Interviewer: What surface of the target does the binder cover?

Designer: A largely helical face of a probable transcriptional regulator from Microscilla, where hydrophobic side chains lie among charged ones. The binder is a nanobody. Every structure and binding effect discussed here is a computational prediction, not a measurement.

Interviewer: The target sequence is: MNTVEQIIEKIKQIRKERKIKQEALAKAIGVTTGQYSHYETLKTEISLSNFLKILAYFEMSVKDFFMLDSATISKENLDEVIQRLESLRDGNE

The starting nanobody, numbered sequentially rather than by an antibody scheme, is: QVQLQESGGGLVQAGGSLRLSCAASGSIISRYLTTWYRQAPGKQREWVATMQPDGSTYYASSVEGRFTLSRDNAKNTVYLQMNSLKPEDTAVYYCNLFRRGADYWGQGTQVTVSS

Modelled complex:
Amino acid sequence: MNTVEQIIEKIKQIRKERKIKQEALAKAIGVTTGQYSHYETLKTEISLSNFLKILAYFEMSVKDFFMLDSATISKENLDEVIQRLESLRDGNE
Amino acid sequence: QVQLQESGGGLVQAGGSLRLSCAASGSIISRYLTTWYRQAPGKQREWVATMQPDGSTYYASSVEGRFTLSRDNAKNTVYLQMNSLKPEDTAVYYCNLFRRGADYWGQGTQVTVSS
Repeated sequence: MNTVEQIIEKIKQIRKERKIKQEALAKAIGVTTGQYSHYETLKTEISLSNFLKILAYFEMSVKDFFMLDSATISKENLDEVIQRLESLRDGNE
Repeated sequence: QVQLQESGGGLVQAGGSLRLSCAASGSIISRYLTTWYRQAPGKQREWVATMQPDGSTYYASSVEGRFTLSRDNAKNTVYLQMNSLKPEDTAVYYCNLFRRGADYWGQGTQVTVSS
């Protein structure tokens, strides 16, 4: 499972735990419900900017998001994740 | 009501610098996700940079290393320092504050970089 897949699975987990419907999250970040569904099904890779808006909606920093799950994520891994998301932004914005 | 005022735009030659300001009133800016976007004529709006409430910063690849975000909580203002400007940086720059599903936008400030 690649890094984007891991991010999406975590977002889905948090959304479901907080009982937030996809349409509510889509509206909050300014995308259609269909577009948001494509992020969660990996049909369209999420941009860094939209990832950061989702985290802001959850009231989490990037560090908080990755630290919840990862005794295994180092600073180097976090930098790599950011670089990956930045490359996807260029293709999807 | 949160209101934003962008400022600091202007005409500058390539290689020059500008500092944009996003000054907020009606709320504390450090509680918000602060994002700069830009839009050139005939193009879609483009993400430039984001500061999270904790102060961490993230940049589009096209500006990383040249643009720097900073925040002055006493002035309730986020700054975008733009160095090594290129003609392709020419756009209207917009500041956005986002929190709990609400977006607040400024009116934009024009940046023009001549060769």

How do they meet?

Designer: The binder's L33, W47, T50 and Y58 cover a patch around the target's L48, L52 and V62, while its F98 rests against the target's A28, K53, A56 and Y57. The binder's Q52 hydrogen-bonds to target backbone, and its R100 and D103 form salt bridges with the target's E59 and K53, respectively.

Interviewer: Would I28→T in CDR1 with S56→G in CDR2 improve the starting binder?

Designer: Yes, a predicted improvement, and this becomes the working design. Neither position touches the target steadily before or after, so contacts don't explain the gain.

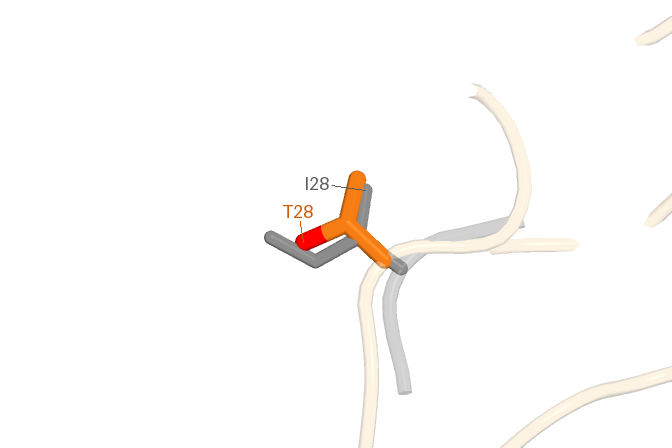
I28→T, with no target residue close enough to draw; close-ups show old side chains gray, new ones orange and target residues blue. Throughout, dashed lines are the polar contacts of just the one model drawn; the text follows the consensus of the predictions, so the two can differ.

Interviewer: Is T50→V in CDR2 with R100→N in CDR3 predicted to bind more tightly?

Designer: No, far more weakly, with no dependable pose. Valine could preserve T50's contact with the target's L52, though it lacks the hydroxyl. Neutral asparagine cannot replace R100's salt bridge to the target's E59. Either edit could be responsible.

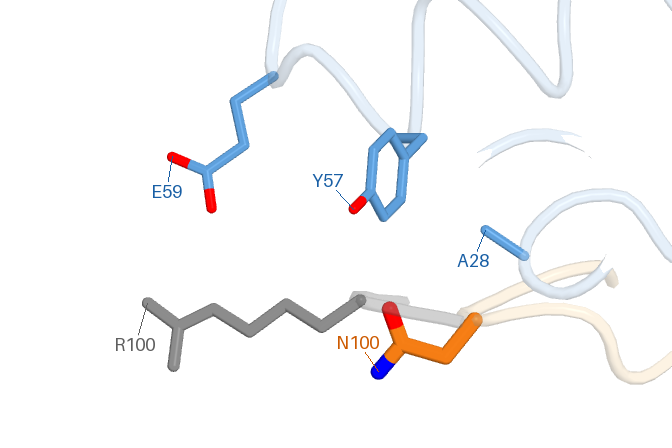
R100→N beside the target's A28, Y57 and E59.

Interviewer: Which way do Y58→S in CDR2 and D103→F in CDR3 push predicted binding?

Designer: Sharply downward, leaving the placement uncertain. Serine gives up the ring covering the target's L52, V62 and L85, and phenylalanine removes the charge paired with its K53. Both losses plausibly matter.

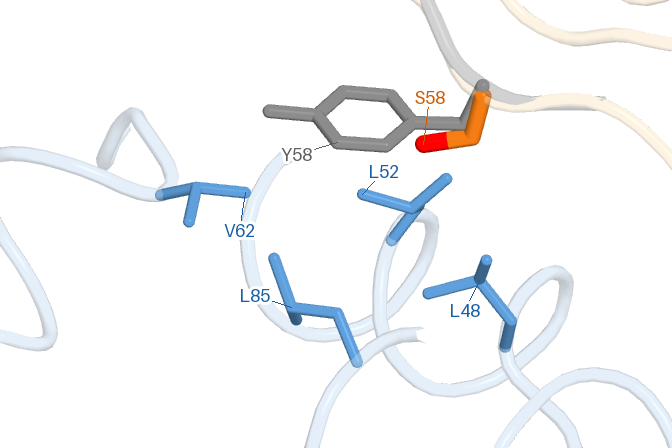
Y58→S, overlaid on the earlier pose, near the target's L48, L52, V62 and L85.

Interviewer: Are L33→F in CDR1 and D54→L in CDR2 likely to hurt?

Designer: Yes, the prediction is much worse, without a reliable complex. L33 fits against the target's K53 and A56, where a ring may be too bulky. D54 only grazes the target's S61, so leucine may have little to gain there.

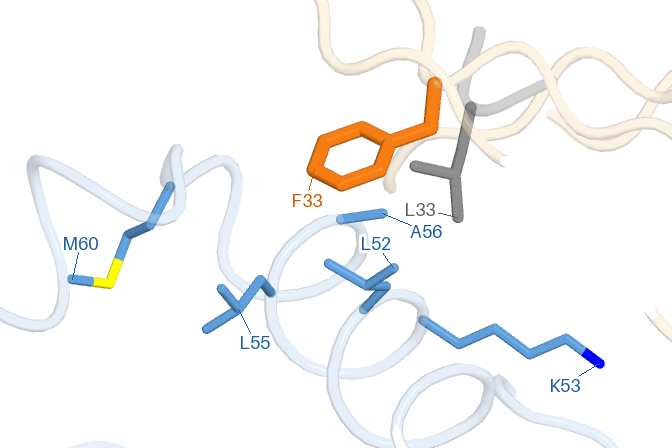
L33→F among the target's L52, K53, L55, A56 and M60.

Interviewer: How does Y58→W with F98→T in CDR3 rank against the working design?

Designer: The working design is predicted to be far stronger. Tryptophan trades the target's V62 for L48, and small threonine only brushes the target's A28, K53 and A56, which phenylalanine covered. The binder's Y37 gains a hydrogen bond to the target's K53, but Q52 loses a backbone bond and D103 its salt bridge.

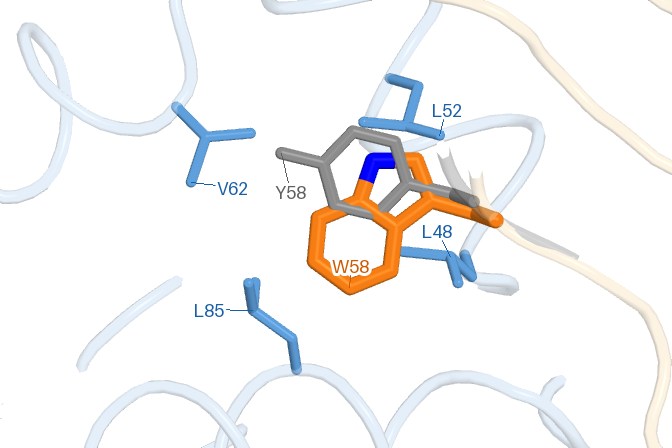
Y58→W near the target's L48, L52, V62 and L85.

Interviewer: Would F98→W with G101→F, both in CDR3, be an improvement?

Designer: No, a large predicted setback. Tryptophan reaches the target's I29 and Y57 but leaves A28. Position 101 loses its faint contact with the target's A28 and Y57, and the binder's D103 loses its salt bridge. The added bulk may displace the loop.

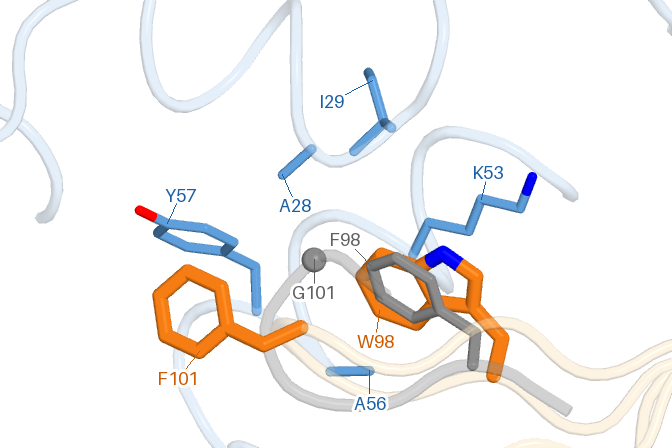
F98→W and G101→F with the target's A28, I29, K53, A56 and Y57.

Interviewer: Does Y58→W with R100→A tighten modelled binding?

Designer: No, it is predicted to be much weaker. Alanine cannot form the salt bridge to the target's E59, and tryptophan exchanges the target's L85 for L48. As in the earlier Y58→W round, the binder's Q52 loses its hold on the target's S61 and V62, suggesting the larger ring disturbs its neighbors.

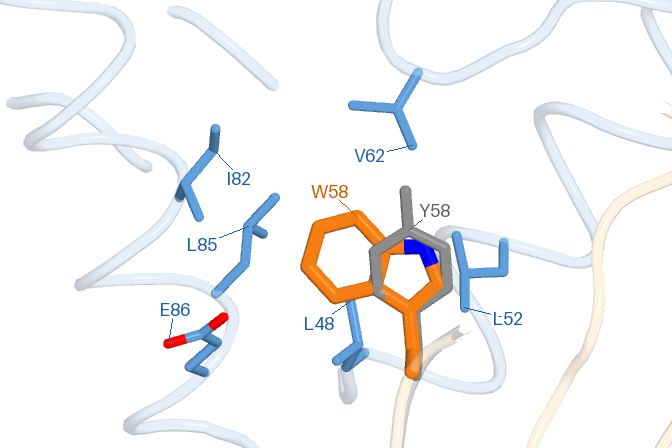
Y58→W amid the target's L48, L52, V62, I82, L85 and E86.

Interviewer: Where do F98→V and R100→M take predicted binding?

Designer: Downward. Valine keeps only a light touch on the target's A56. Methionine lies against the target's E59, whose salt bridge passes to the binder's R99, while D103 loses its own. That substitute pairing may cushion the loss.

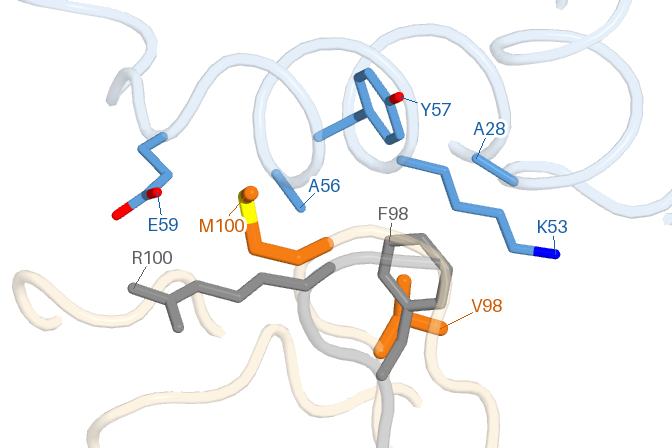
F98→V and R100→M near the target's A28, K53, A56, Y57 and E59.

Interviewer: Are Y58→L and Y59→W, both in CDR2, likely to do harm?

Designer: Yes, considerable predicted harm, and the pose is unresolved. Leucine is hydrophobic but lacks Y58's broad, flat face against the target's L52, V62 and L85. Y59 bonds to the target's R89 through backbone, which tryptophan could in principle preserve.

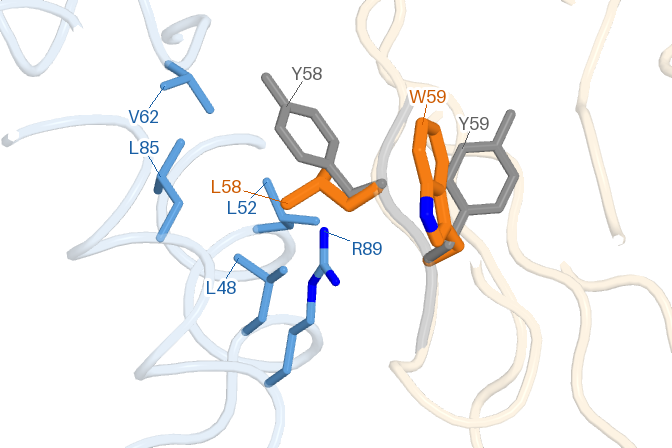
Y58→L and Y59→W, overlaid on the earlier pose, with the target's L48, L52, V62, L85 and R89.

Interviewer: Which ranks higher, the working design or T28→D in CDR1 with Q52→F in CDR2?

Designer: The working design, by a wide predicted margin; the variant finds no convincing placement. T28 has no steady contact to lose. Q52 hydrogen-bonds to the backbone of the target's M60 and V62, which a phenyl ring cannot do, making that edit the likelier cause.

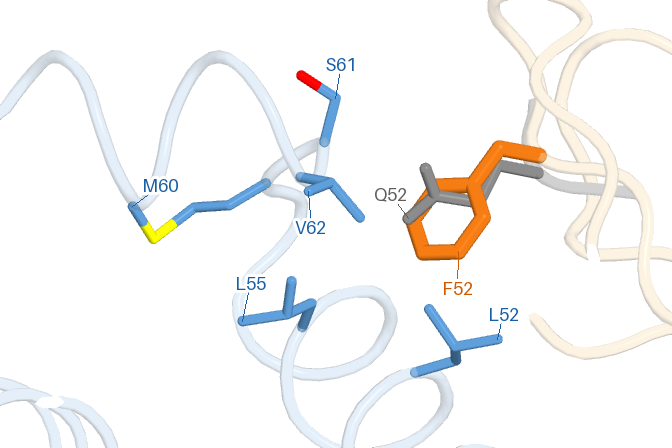
Q52→F beside the target's L52, L55, M60, S61 and V62.

Interviewer: Would switching to L33→I with F98→L help?

Designer: No, a major predicted setback, with no trustworthy pose. Both original residues meet the target's K53 and A56. Isoleucine branches closer to the backbone and leucine lacks the ring, so shape may matter here beyond hydrophobicity.

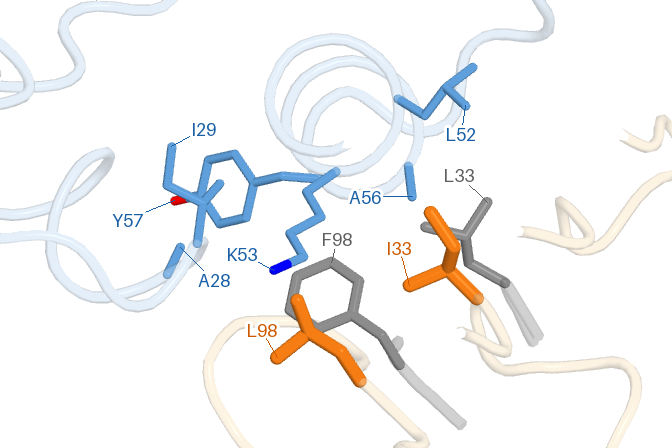
L33→I and F98→L with the target's A28, I29, L52, K53, A56 and Y57.

Interviewer: Is Y59→W with G101→I expected to bind more tightly?

Designer: No, predicted binding is weaker. Tryptophan keeps the backbone bond to the target's R89, and isoleucine, like glycine, only skims the target's A28 and Y57. The binder's D103 loses its salt bridge, perhaps because replacing flexible glycine reshapes CDR3.

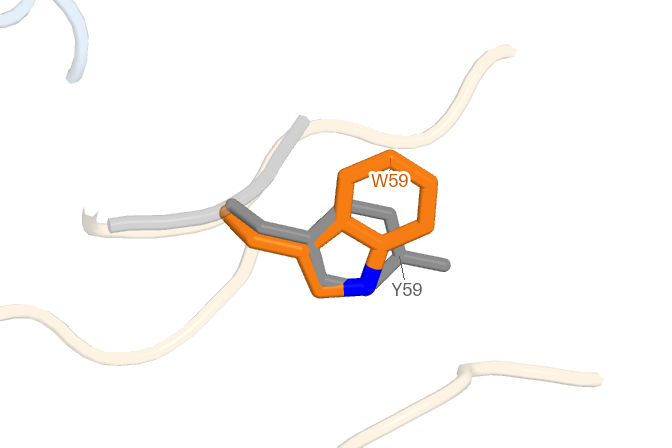
Y59→W, with no target residue near enough to draw.

Interviewer: In which direction do Q52→E and A102→T in CDR3 move predicted binding?

Designer: Upward, and both edits enter the working design. Glutamate has glutamine's reach, keeps the bond to the target's V62 backbone and lies against its S61 and V62, though the M60 bond and L52 contact disappear. A carboxylate accepts hydrogen bonds from backbone NH groups well, which may help. Position 102 makes no steady contact either way, and neither edit can be credited alone.

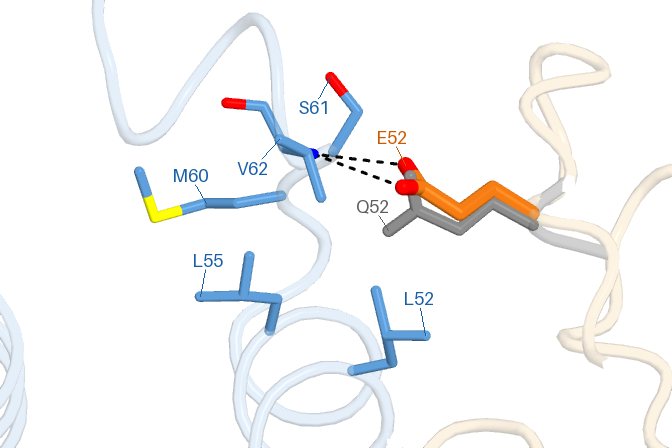
Q52→E beside the target's L52, L55, M60, S61 and V62.

Interviewer: Are Y58→I and Y59→V likely to hurt the interaction?

Designer: Yes, heavily, in the prediction. The pose shifts: isoleucine still meets the target's L52 and V62 and adds I82, but position 59 loses its backbone bond to the target's R89. The binder's L33 and W47 also change partners. The two tyrosines may help set the nanobody's angle.

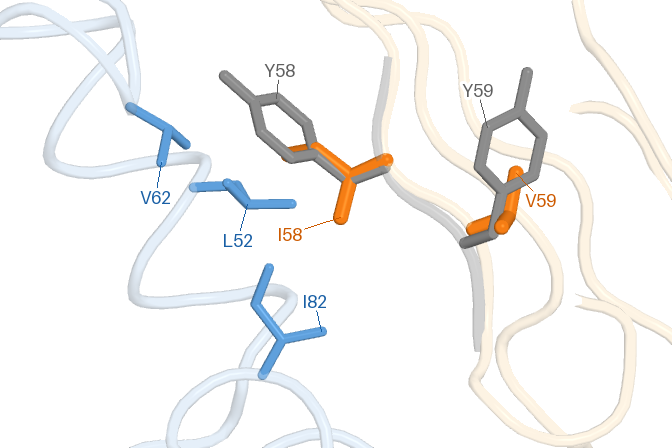
Y58→I and Y59→V, with the old binder overlaid on the new pose, near the target's L52, V62 and I82.

Interviewer: How does F98→L with G101→L rank?

Designer: The working design is predicted to bind far better, and the variant has no well-defined pose. Leucine probably cannot span the target's A28, K53, A56 and Y57 as F98 does, and bulk at 101 may crowd a spot glycine only grazes.

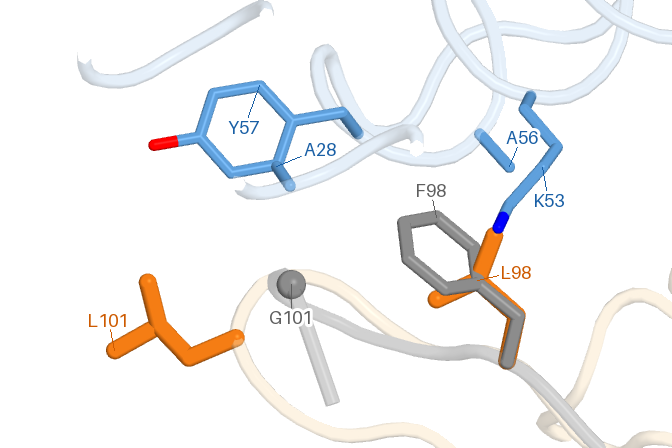
F98→L and G101→L, overlaid on the earlier pose, with the target's A28, K53, A56 and Y57.

Interviewer: Would F98→W with D103→E improve things?

Designer: No, a large predicted setback. Tryptophan keeps phenylalanine's partners, adds the target's I29 and hydrogen-bonds to its A28 backbone. Yet the longer glutamate no longer pairs with the target's K53, and the binder's Y59 and S61 lose their bonds to the target's R89 and D90. Local gains apparently fail to offset losses elsewhere.

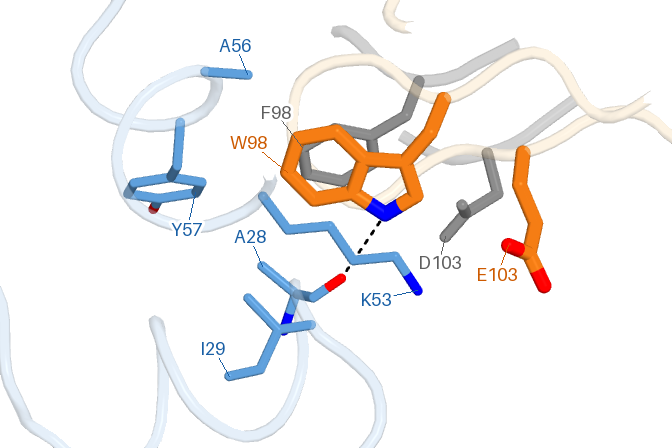
F98→W among the target's A28, I29, K53, A56 and Y57.

Interviewer: Does T50→W with E52→D give tighter modelled binding?

Designer: No, predicted binding is far weaker and the placement unreliable. Tryptophan may overfill T50's space against the target's L52, while the shorter aspartate may fall short of the target's V62 backbone.

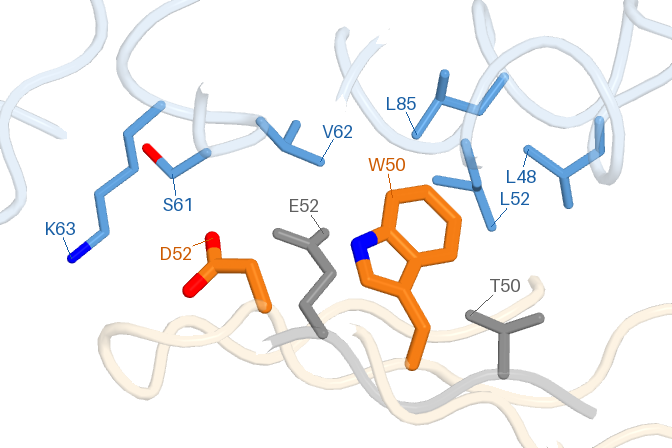
E52→D and T50→W with the target's L48, L52, S61, V62, K63 and L85.

Interviewer: Which design is best overall?

Designer: The one carrying I28→T, Q52→E, S56→G and A102→T. It is predicted to bind far better than the start, with a confidently modelled interface.

Its sequence is: QVQLQESGGGLVQAGGSLRLSCAASGSTISRYLTTWYRQAPGKQREWVATMEPDGGTYYASSVEGRFTLSRDNAKNTVYLQMNSLKPEDTAVYYCNLFRRGTDYWGQGTQVTVSS

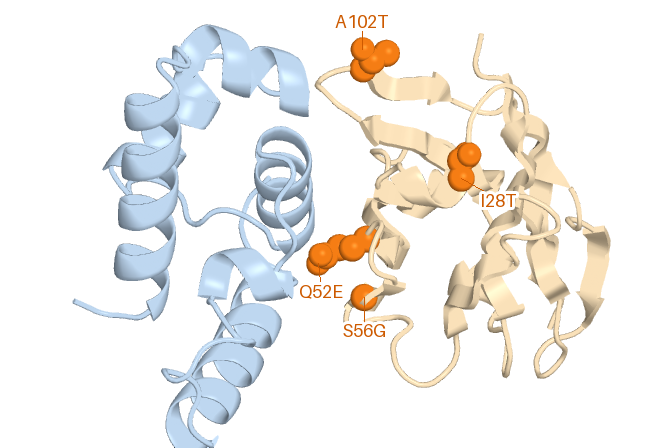
The final complex, with the target pale blue, the binder pale orange and side chains that differ from the start as orange spheres.

Interviewer: What does this target want from a binder?

Designer: Edits come in pairs, so individual preferences are inferences. The predictions favor phenylalanine at binder position 98, over the target's A28, K53, A56 and Y57, and tyrosine at 58, over its L52 and V62, with L33, W47 and a small T50 completing the covered patch. They favor a polar side chain of glutamate's length at 52 to reach target backbone, R100 and D103 opposite the target's E59 and K53, and the binder's Y59 and S61 bonded to the target's R89 and D90. They argue against resizing the rings at 58 and 98, adding bulk at 33, 50 or 101, and giving up either CDR3 salt bridge.